# Designing a nanobody against urease subunit gamma

The target is urease subunit gamma from Yersinia rohdei.

Target sequence: MQLTPREVEKLMIYTLSDVAFKRKARGLKLNYPEAVSIITVTALEGARDGKSLEDVMKEASKVLTKDDVMEGVADLIPNVQVEAIFTDGSRLVTVHDPIK

Starting nanobody, numbered sequentially: DVQLVESGGGLVQPGGSLRLSCAASGRTFSSYILGWFRQAPGKEREFIGAISASSIIRYYALSEYGRFTISRDNSKNTLYLQMNSLRPEDTAVYYCAAGLDIGLAVEGQAQYWGQGTLVTVSS

All structures and binding outcomes here are predictions, and experiments might show otherwise.

## S54E, I102L and A105R

Problem: The binder's Ser54, in CDR2, hydrogen-bonds to target Arg6 and Glu9. In CDR3, Ile102 rests on target Pro33 and Ala105 grazes target Leu76. Assess whether S54E, I102L and A105R together damage binding.

Solution: They don't; predicted binding is stable, and the starting design stays. Glu54 loses serine's side-chain bond to target Glu9 but reaches Pro5. Leu102 still meets target Pro33, and Arg105 lies against target Tyr32 and Leu76. Gains and losses may cancel.

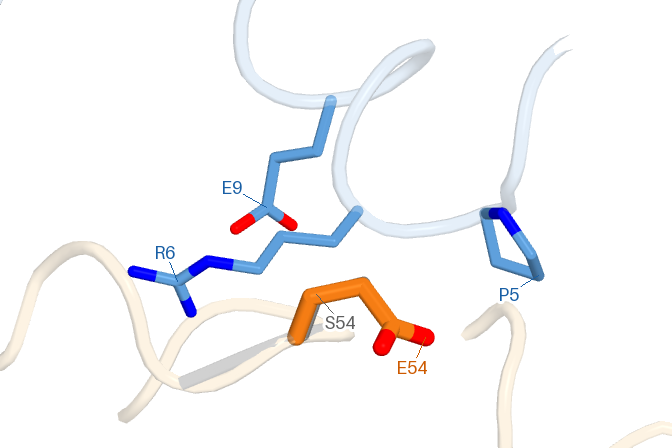
S54E beside target Pro5, Arg6 and Glu9, with the old side chain gray, the new one orange and target residues blue. Only one of the repeated predictions is pictured each time, with dashes for its possible hydrogen bonds; some don't hold up in repeat predictions, and the text doesn't count them.

## I102L, G103F and A105R

Problem: The binder's Gly103 only brushes target Tyr32. When G103F joins I102L and A105R, does binding go down?

Solution: No, predicted binding goes up, and all three substitutions are kept. Phe103 covers target Leu16, Pro33 and Val36, while Leu102 shifts to target Met12 and Ile13. Arg105 makes little contact. Burying this hydrophobic helical surface probably helps, though no substitution is tested alone.

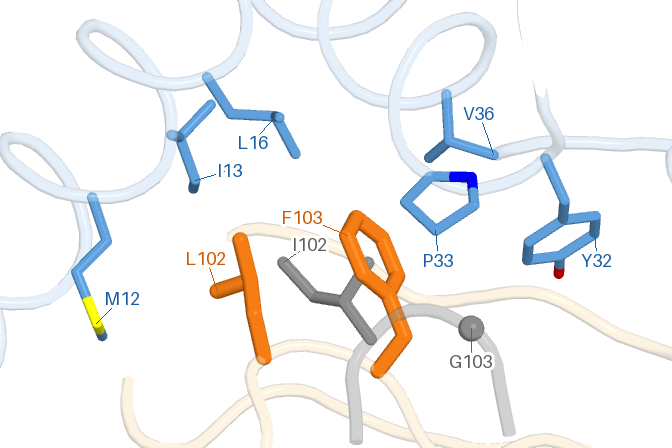
G103F and I102L near target Met12, Ile13, Leu16, Pro33 and Val36, with the old binder laid onto the new pose.

## I57V and Y59F

Problem: In CDR2, Ile57 contacts target Ile13 and Thr40, and Tyr59 skims target Tyr32 and Asn79. Would the mutant with I57V and Y59F bind more weakly than the best design so far, or more strongly?

Solution: More weakly, the model predicts, so it is dropped. Val57 loses target Ile13, and Phe59 remains peripheral. The shorter valine may underfill its hydrophobic site.

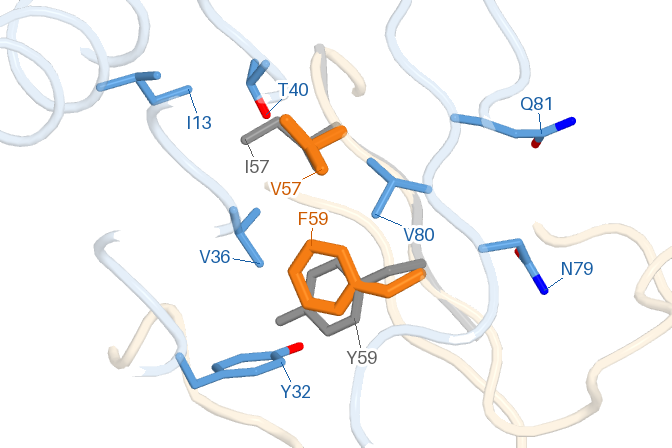
I57V and Y59F near target Ile13, Tyr32, Thr40 and Asn79.

## I56R and I57L

Problem: The binder's Ile56 nestles among target Arg6, Glu9, Lys10, Ile13 and Leu44, and Ile57 sits on target Ile13 and Thr40. After I56R and I57L, does the nanobody bind more or less avidly?

Solution: Far less avidly, by prediction, and neither is kept. Arg56 brings positive charge close to target Arg6, while Leu57 makes only glancing contacts. Repulsion and looser packing could both contribute.

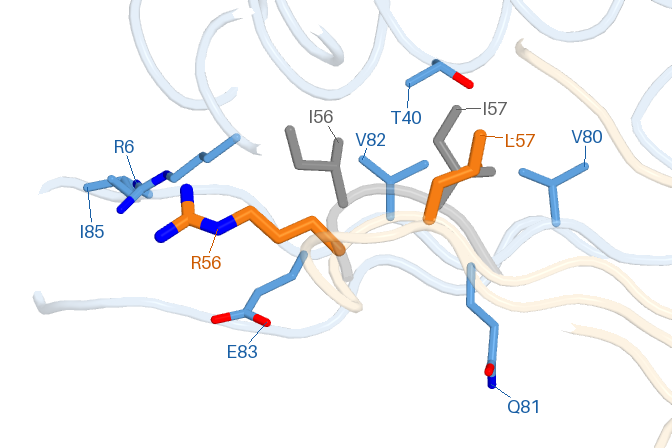
I56R and I57L near target Arg6, Thr40 and Glu83.

## S54M and Q109E

Problem: The binder's Ser54 hydrogen-bonds to target Arg6 and Glu9, whereas Gln109 in CDR3 has no lasting contact. What do S54M and Q109E do to affinity?

Solution: They raise predicted affinity and are carried forward. Met54 keeps the backbone hydrogen bonds and lies across target Pro5, Arg6 and Glu9, while Glu109 finds no steady partner. Methionine's flexible chain may cover this helix better, but the two effects are not separated.

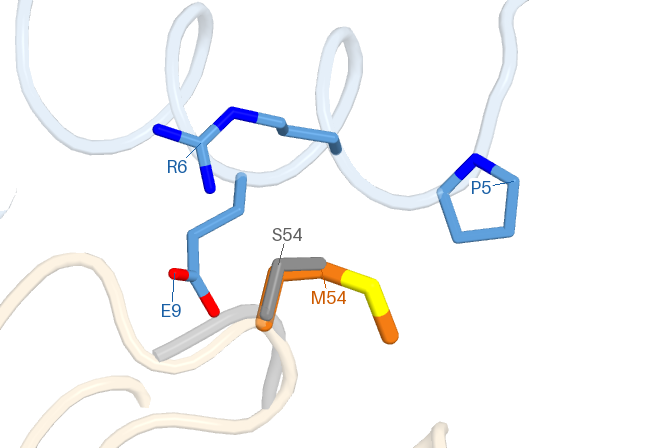
S54M beside target Pro5, Arg6 and Glu9.

## M54V and I56Y

Problem: The binder's Met54 and Ile56 both press against target Arg6 and Glu9. Assess whether M54V with I56Y damages binding.

Solution: It does; predicted binding suffers severely, and the mutant is discarded. The model cannot place it reliably, so contacts offer no explanation. Tyrosine may be too bulky for isoleucine's site.

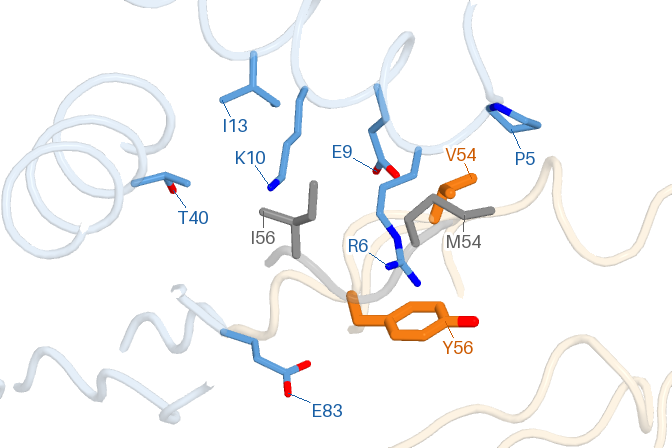
I56Y and M54V near target Pro5, Arg6, Glu9 and Ile13.

## E107V

Problem: Glu107, in CDR3, has no stable contact with the target. After E107V, does binding go down?

Solution: No, predicted binding stays level, and Glu107 is retained. Valine also stays clear of the target, which probably explains the indifference.

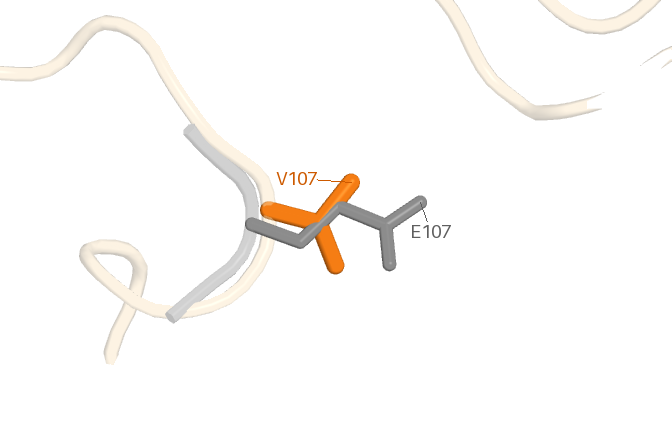
E107V, with no target residue close enough to draw.

## S55F

Problem: Ser55, in CDR2, lightly touches target Glu9 and Glu83. Would the S55F mutant bind more weakly than the best design so far, or more strongly?

Solution: More weakly, according to the model, so serine stays. Phe55 touches the same glutamates just as lightly. A nonpolar ring probably suits these acidic surroundings poorly.

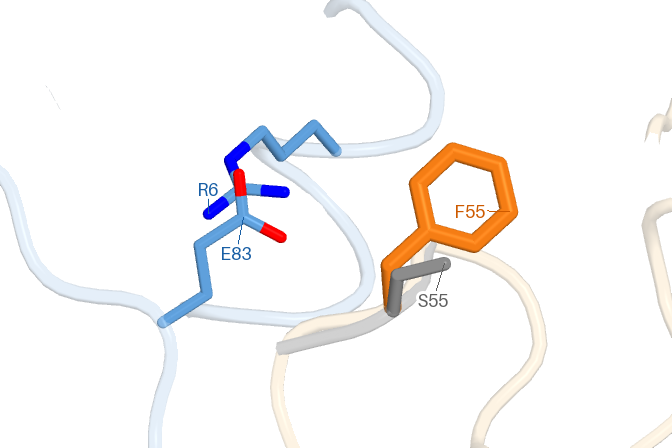
S55F near target Arg6 and Glu83.

## A53L and G99N

Problem: The backbone of Ala53, in CDR2, hydrogen-bonds to target Glu9, while Gly99 in CDR3 lacks a steady contact. After A53L and G99N, does the nanobody bind more or less avidly?

Solution: Apparently neither; predicted binding looks unchanged, and the pair is not adopted. Leu53 loses that bond and grazes target Glu9 and Met12, while Asn99 stays off the target. New hydrogen bonds from binder Arg105 and Glu109 to target Tyr32 may offset the weakened contact with Glu9.

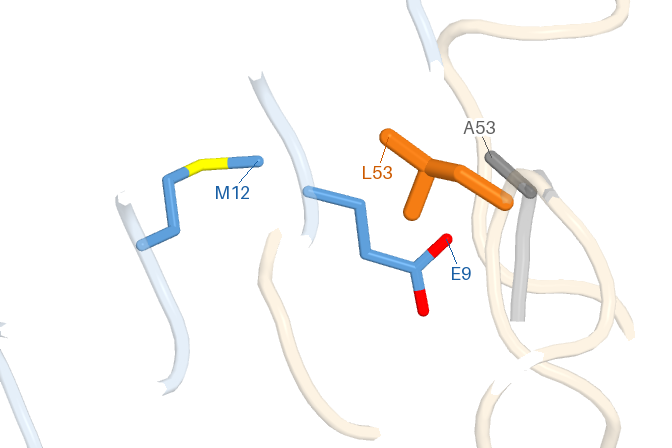
A53L near target Glu9 and Met12.

## I33A and A53L

Problem: Ile33, in CDR1, has no lasting target contact, and binder Ala53 bonds to target Glu9. What do I33A and A53L do to affinity?

Solution: They raise computed affinity, and both are kept. Ala33 stays off the target, Leu53 skims target Glu9 and Met12, and the bonds to target Tyr32 appear again. Binder Ile57 also reaches target Val36. The smaller residue at 33 may let the binding loops settle differently.

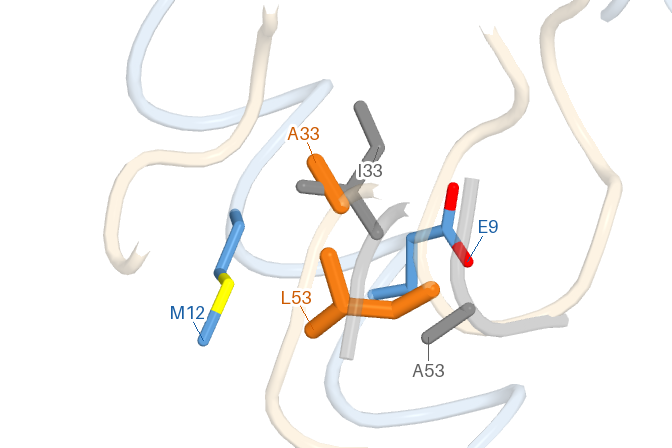
A53L and I33A, with target Glu9 and Met12.

## G99N

Problem: The binder's Gly99 still has no steady partner on the target. Assess whether G99N alone damages binding.

Solution: It doesn't; predicted binding improves, and G99N is kept. Asn99 makes no stable contact, but binder Leu102 now reaches target Glu9, suggesting an indirect effect on CDR3. This mutant differs from the earlier A53L and G99N mutant only by I33A, so Ala33 appears to matter in this combination.

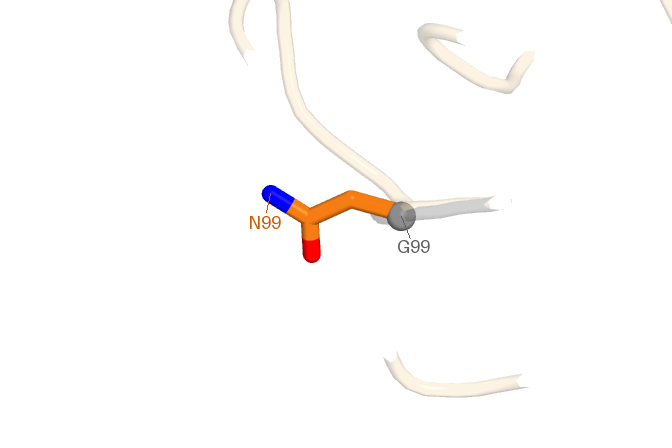
G99N, with no target residue close enough to draw.

## S52R

Problem: Ser52, in CDR2, hydrogen-bonds to target Glu9. After S52R, does binding go down?

Solution: Yes, predicted binding falls sharply, and serine stays. No dependable bound structure emerges. Although arginine could pair with glutamate in principle, it probably cannot fit where the small hydroxyl does.

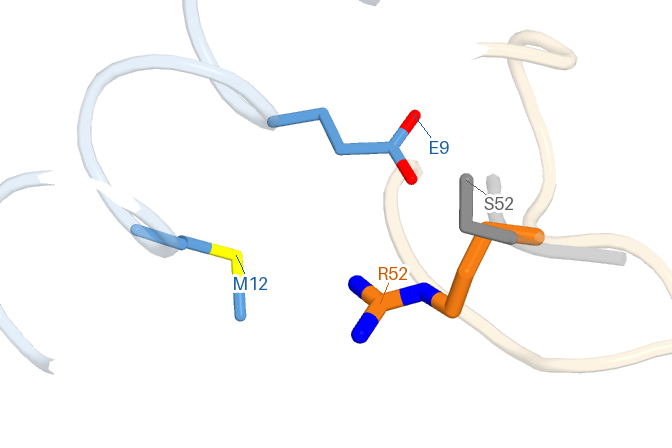
S52R near target Glu9 and Met12.

## L53W, M54F and R105A

Problem: In the binder, Leu53 brushes target Glu9 and Met12, Met54 covers target Pro5, Arg6 and Glu9, and Arg105 hydrogen-bonds to target Tyr32 and Leu76. Would L53W, M54F and R105A make binding weaker or stronger?

Solution: Much weaker, by prediction, so none is kept. Trp53 meets target Glu9 and Phe54 preserves methionine's contacts, but Ala105 disengages. Losing arginine's interactions is a plausible cause, though the larger rings may share the blame.

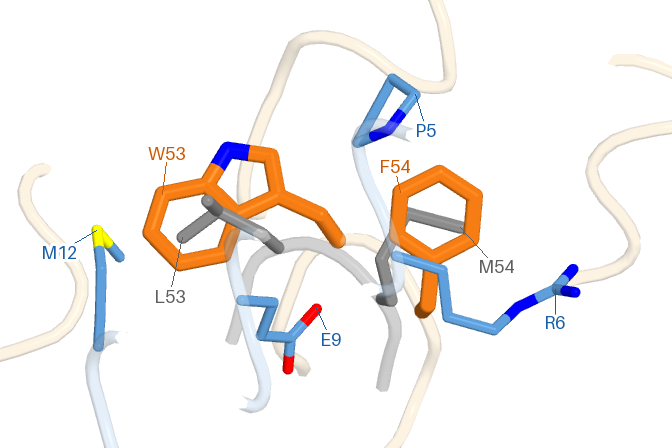
M54F and L53W near target Pro5, Arg6, Glu9 and Met12.

## L53I, I56L and L102I

Problem: The binder's Leu53 grazes target Glu9, its Ile56 contacts target Arg6, Glu9, Lys10 and Ile13, and its Leu102 meets target Glu9, Met12 and Ile13. After L53I, I56L and L102I, does it bind more or less avidly?

Solution: Far less avidly in the model, and the mutant is dropped. Ile53 settles against target Glu9, which Ile102 loses, while Leu56 trades target Arg6 and Ile13 for Leu44. These swaps preserve size, so side-chain branching probably matters somewhere among them.

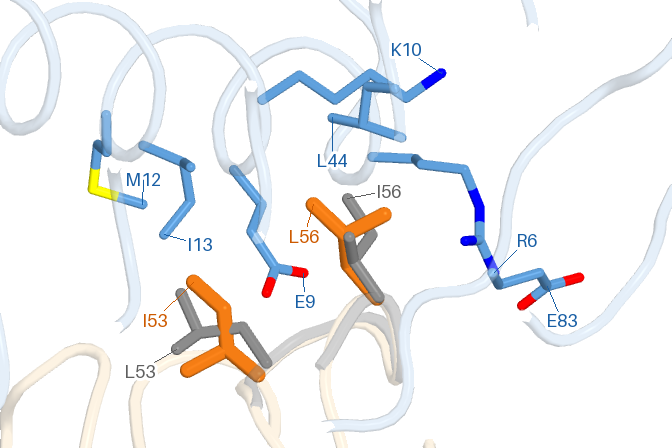
I56L and L53I near target Arg6, Glu9, Ile13 and Leu44.

## R58H, Y59H and F103L

Problem: The binder's Arg58 pairs backbones with target Gln81, its Tyr59 skims target Tyr32, Asn79 and Val80, and its Phe103 covers target Leu16, Tyr32, Pro33 and Val36. What do R58H, Y59H and F103L do to affinity?

Solution: They greatly reduce predicted affinity and are discarded. His58 keeps the backbone bond and His59 remains peripheral. Leu103 misses target Leu16, and the hydrogen bonds to target Tyr32 vanish. A loosened CDR3 may be responsible, though the histidines could contribute.

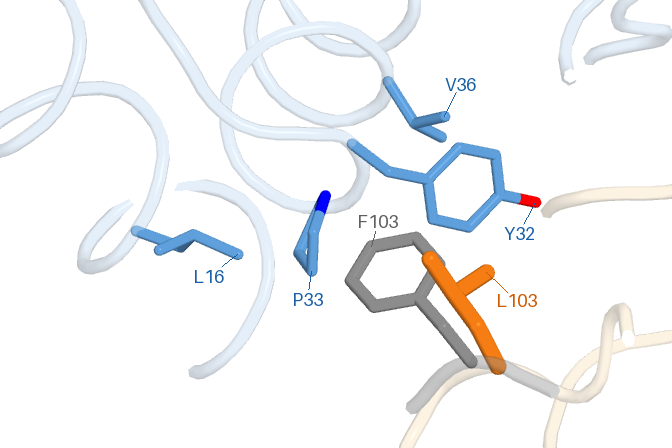
F103L near target Leu16, Tyr32, Pro33 and Val36.

## M54F and R105A

Problem: The binder's Met54 rests on target Pro5, Arg6 and Glu9, and its Arg105 holds target Tyr32 and Leu76. Assess whether M54F with R105A damages binding.

Solution: It does; predicted binding suffers heavily even without L53W, and neither is kept. Both new residues retain their predecessors' partners, but Ala105 loses the hydrogen bond to target Leu76's backbone. Binder Leu62 and Leu102 also slip off target Pro78 and Ile13, respectively. These changes only partly explain so large a drop.

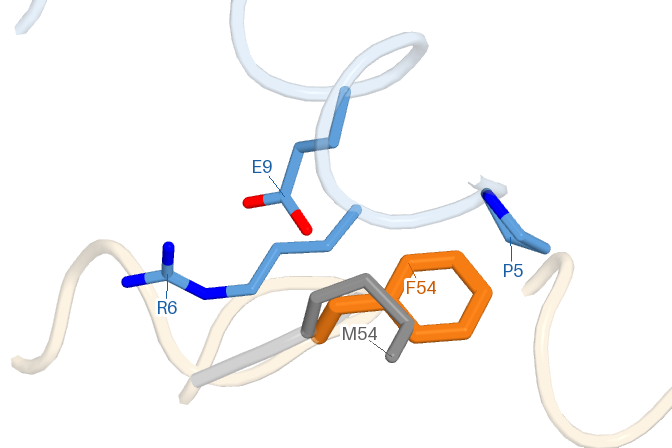
M54F beside target Pro5, Arg6 and Glu9.

## I57S and R105I

Problem: The binder's Ile57 sits against target Ile13, Val36 and Thr40, while its Arg105 bonds to target Tyr32 and Leu76. After I57S and R105I, does binding go down?

Solution: Yes, predicted binding drops steeply, and the mutant is set aside. Its position on the target is too uncertain to read contacts from. Serine presumably gives up hydrophobic packing, and isoleucine's side chain cannot form hydrogen bonds.

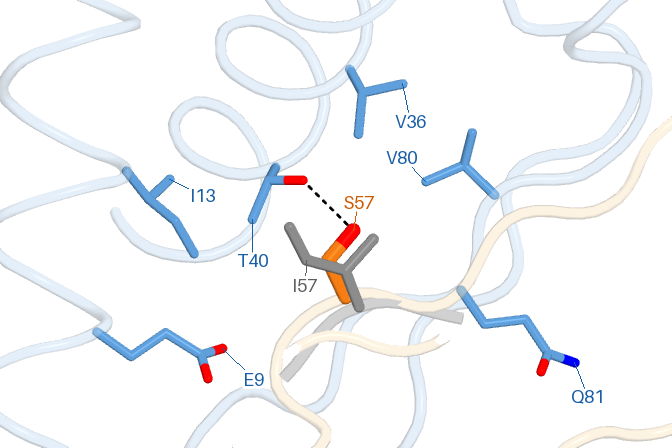
I57S near target Ile13, Val36 and Thr40.

## What the predictions favor

The best design overall carries I33A, A53L, S54M, G99N, I102L, G103F, A105R and Q109E. It is predicted to bind far better than the start, with a confidently modelled interface.

Final sequence: DVQLVESGGGLVQPGGSLRLSCAASGRTFSSYALGWFRQAPGKEREFIGAISLMSIIRYYALSEYGRFTISRDNSKNTLYLQMNSLRPEDTAVYYCAANLDLFLRVEGEAQYWGQGTLVTVSS

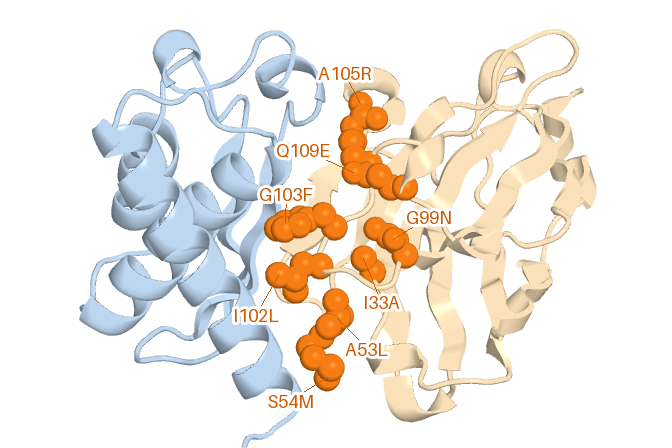
The final complex, with the target pale blue, the binder pale orange and the substituted side chains as orange spheres.

In CDR2, the predictions favor a small hydrogen-bonding Ser52 facing target Glu9, a flexible Met54 over target Pro5 and Arg6, and a small polar Ser55. The branched, hydrophobic Ile56 and Ile57 fit around target Ile13. The backbones of binder Ile56, Arg58 and Tyr60 bond along the target strand at Glu83, Gln81 and Asn79, and framework Leu62 and Tyr65 add packing nearby.

In CDR3, they favor an aliphatic Leu102 on target Met12 and Ile13, and an aromatic Phe103 across target Leu16, Tyr32, Pro33 and Val36. The binder's long, polar Arg105 and Glu109 engage target Tyr32, with Arg105 also reaching target Leu76. Binder Ala33 and Asn99 seem to help indirectly.

The predictions argue against arginine at binder position 52 and phenylalanine at 55. Less certainly, because these substitutions come in groups, they disfavor positive charge near target Arg6, phenylalanine at binder position 54, and replacing the binder's Ile56, Ile57, Phe103 or Arg105.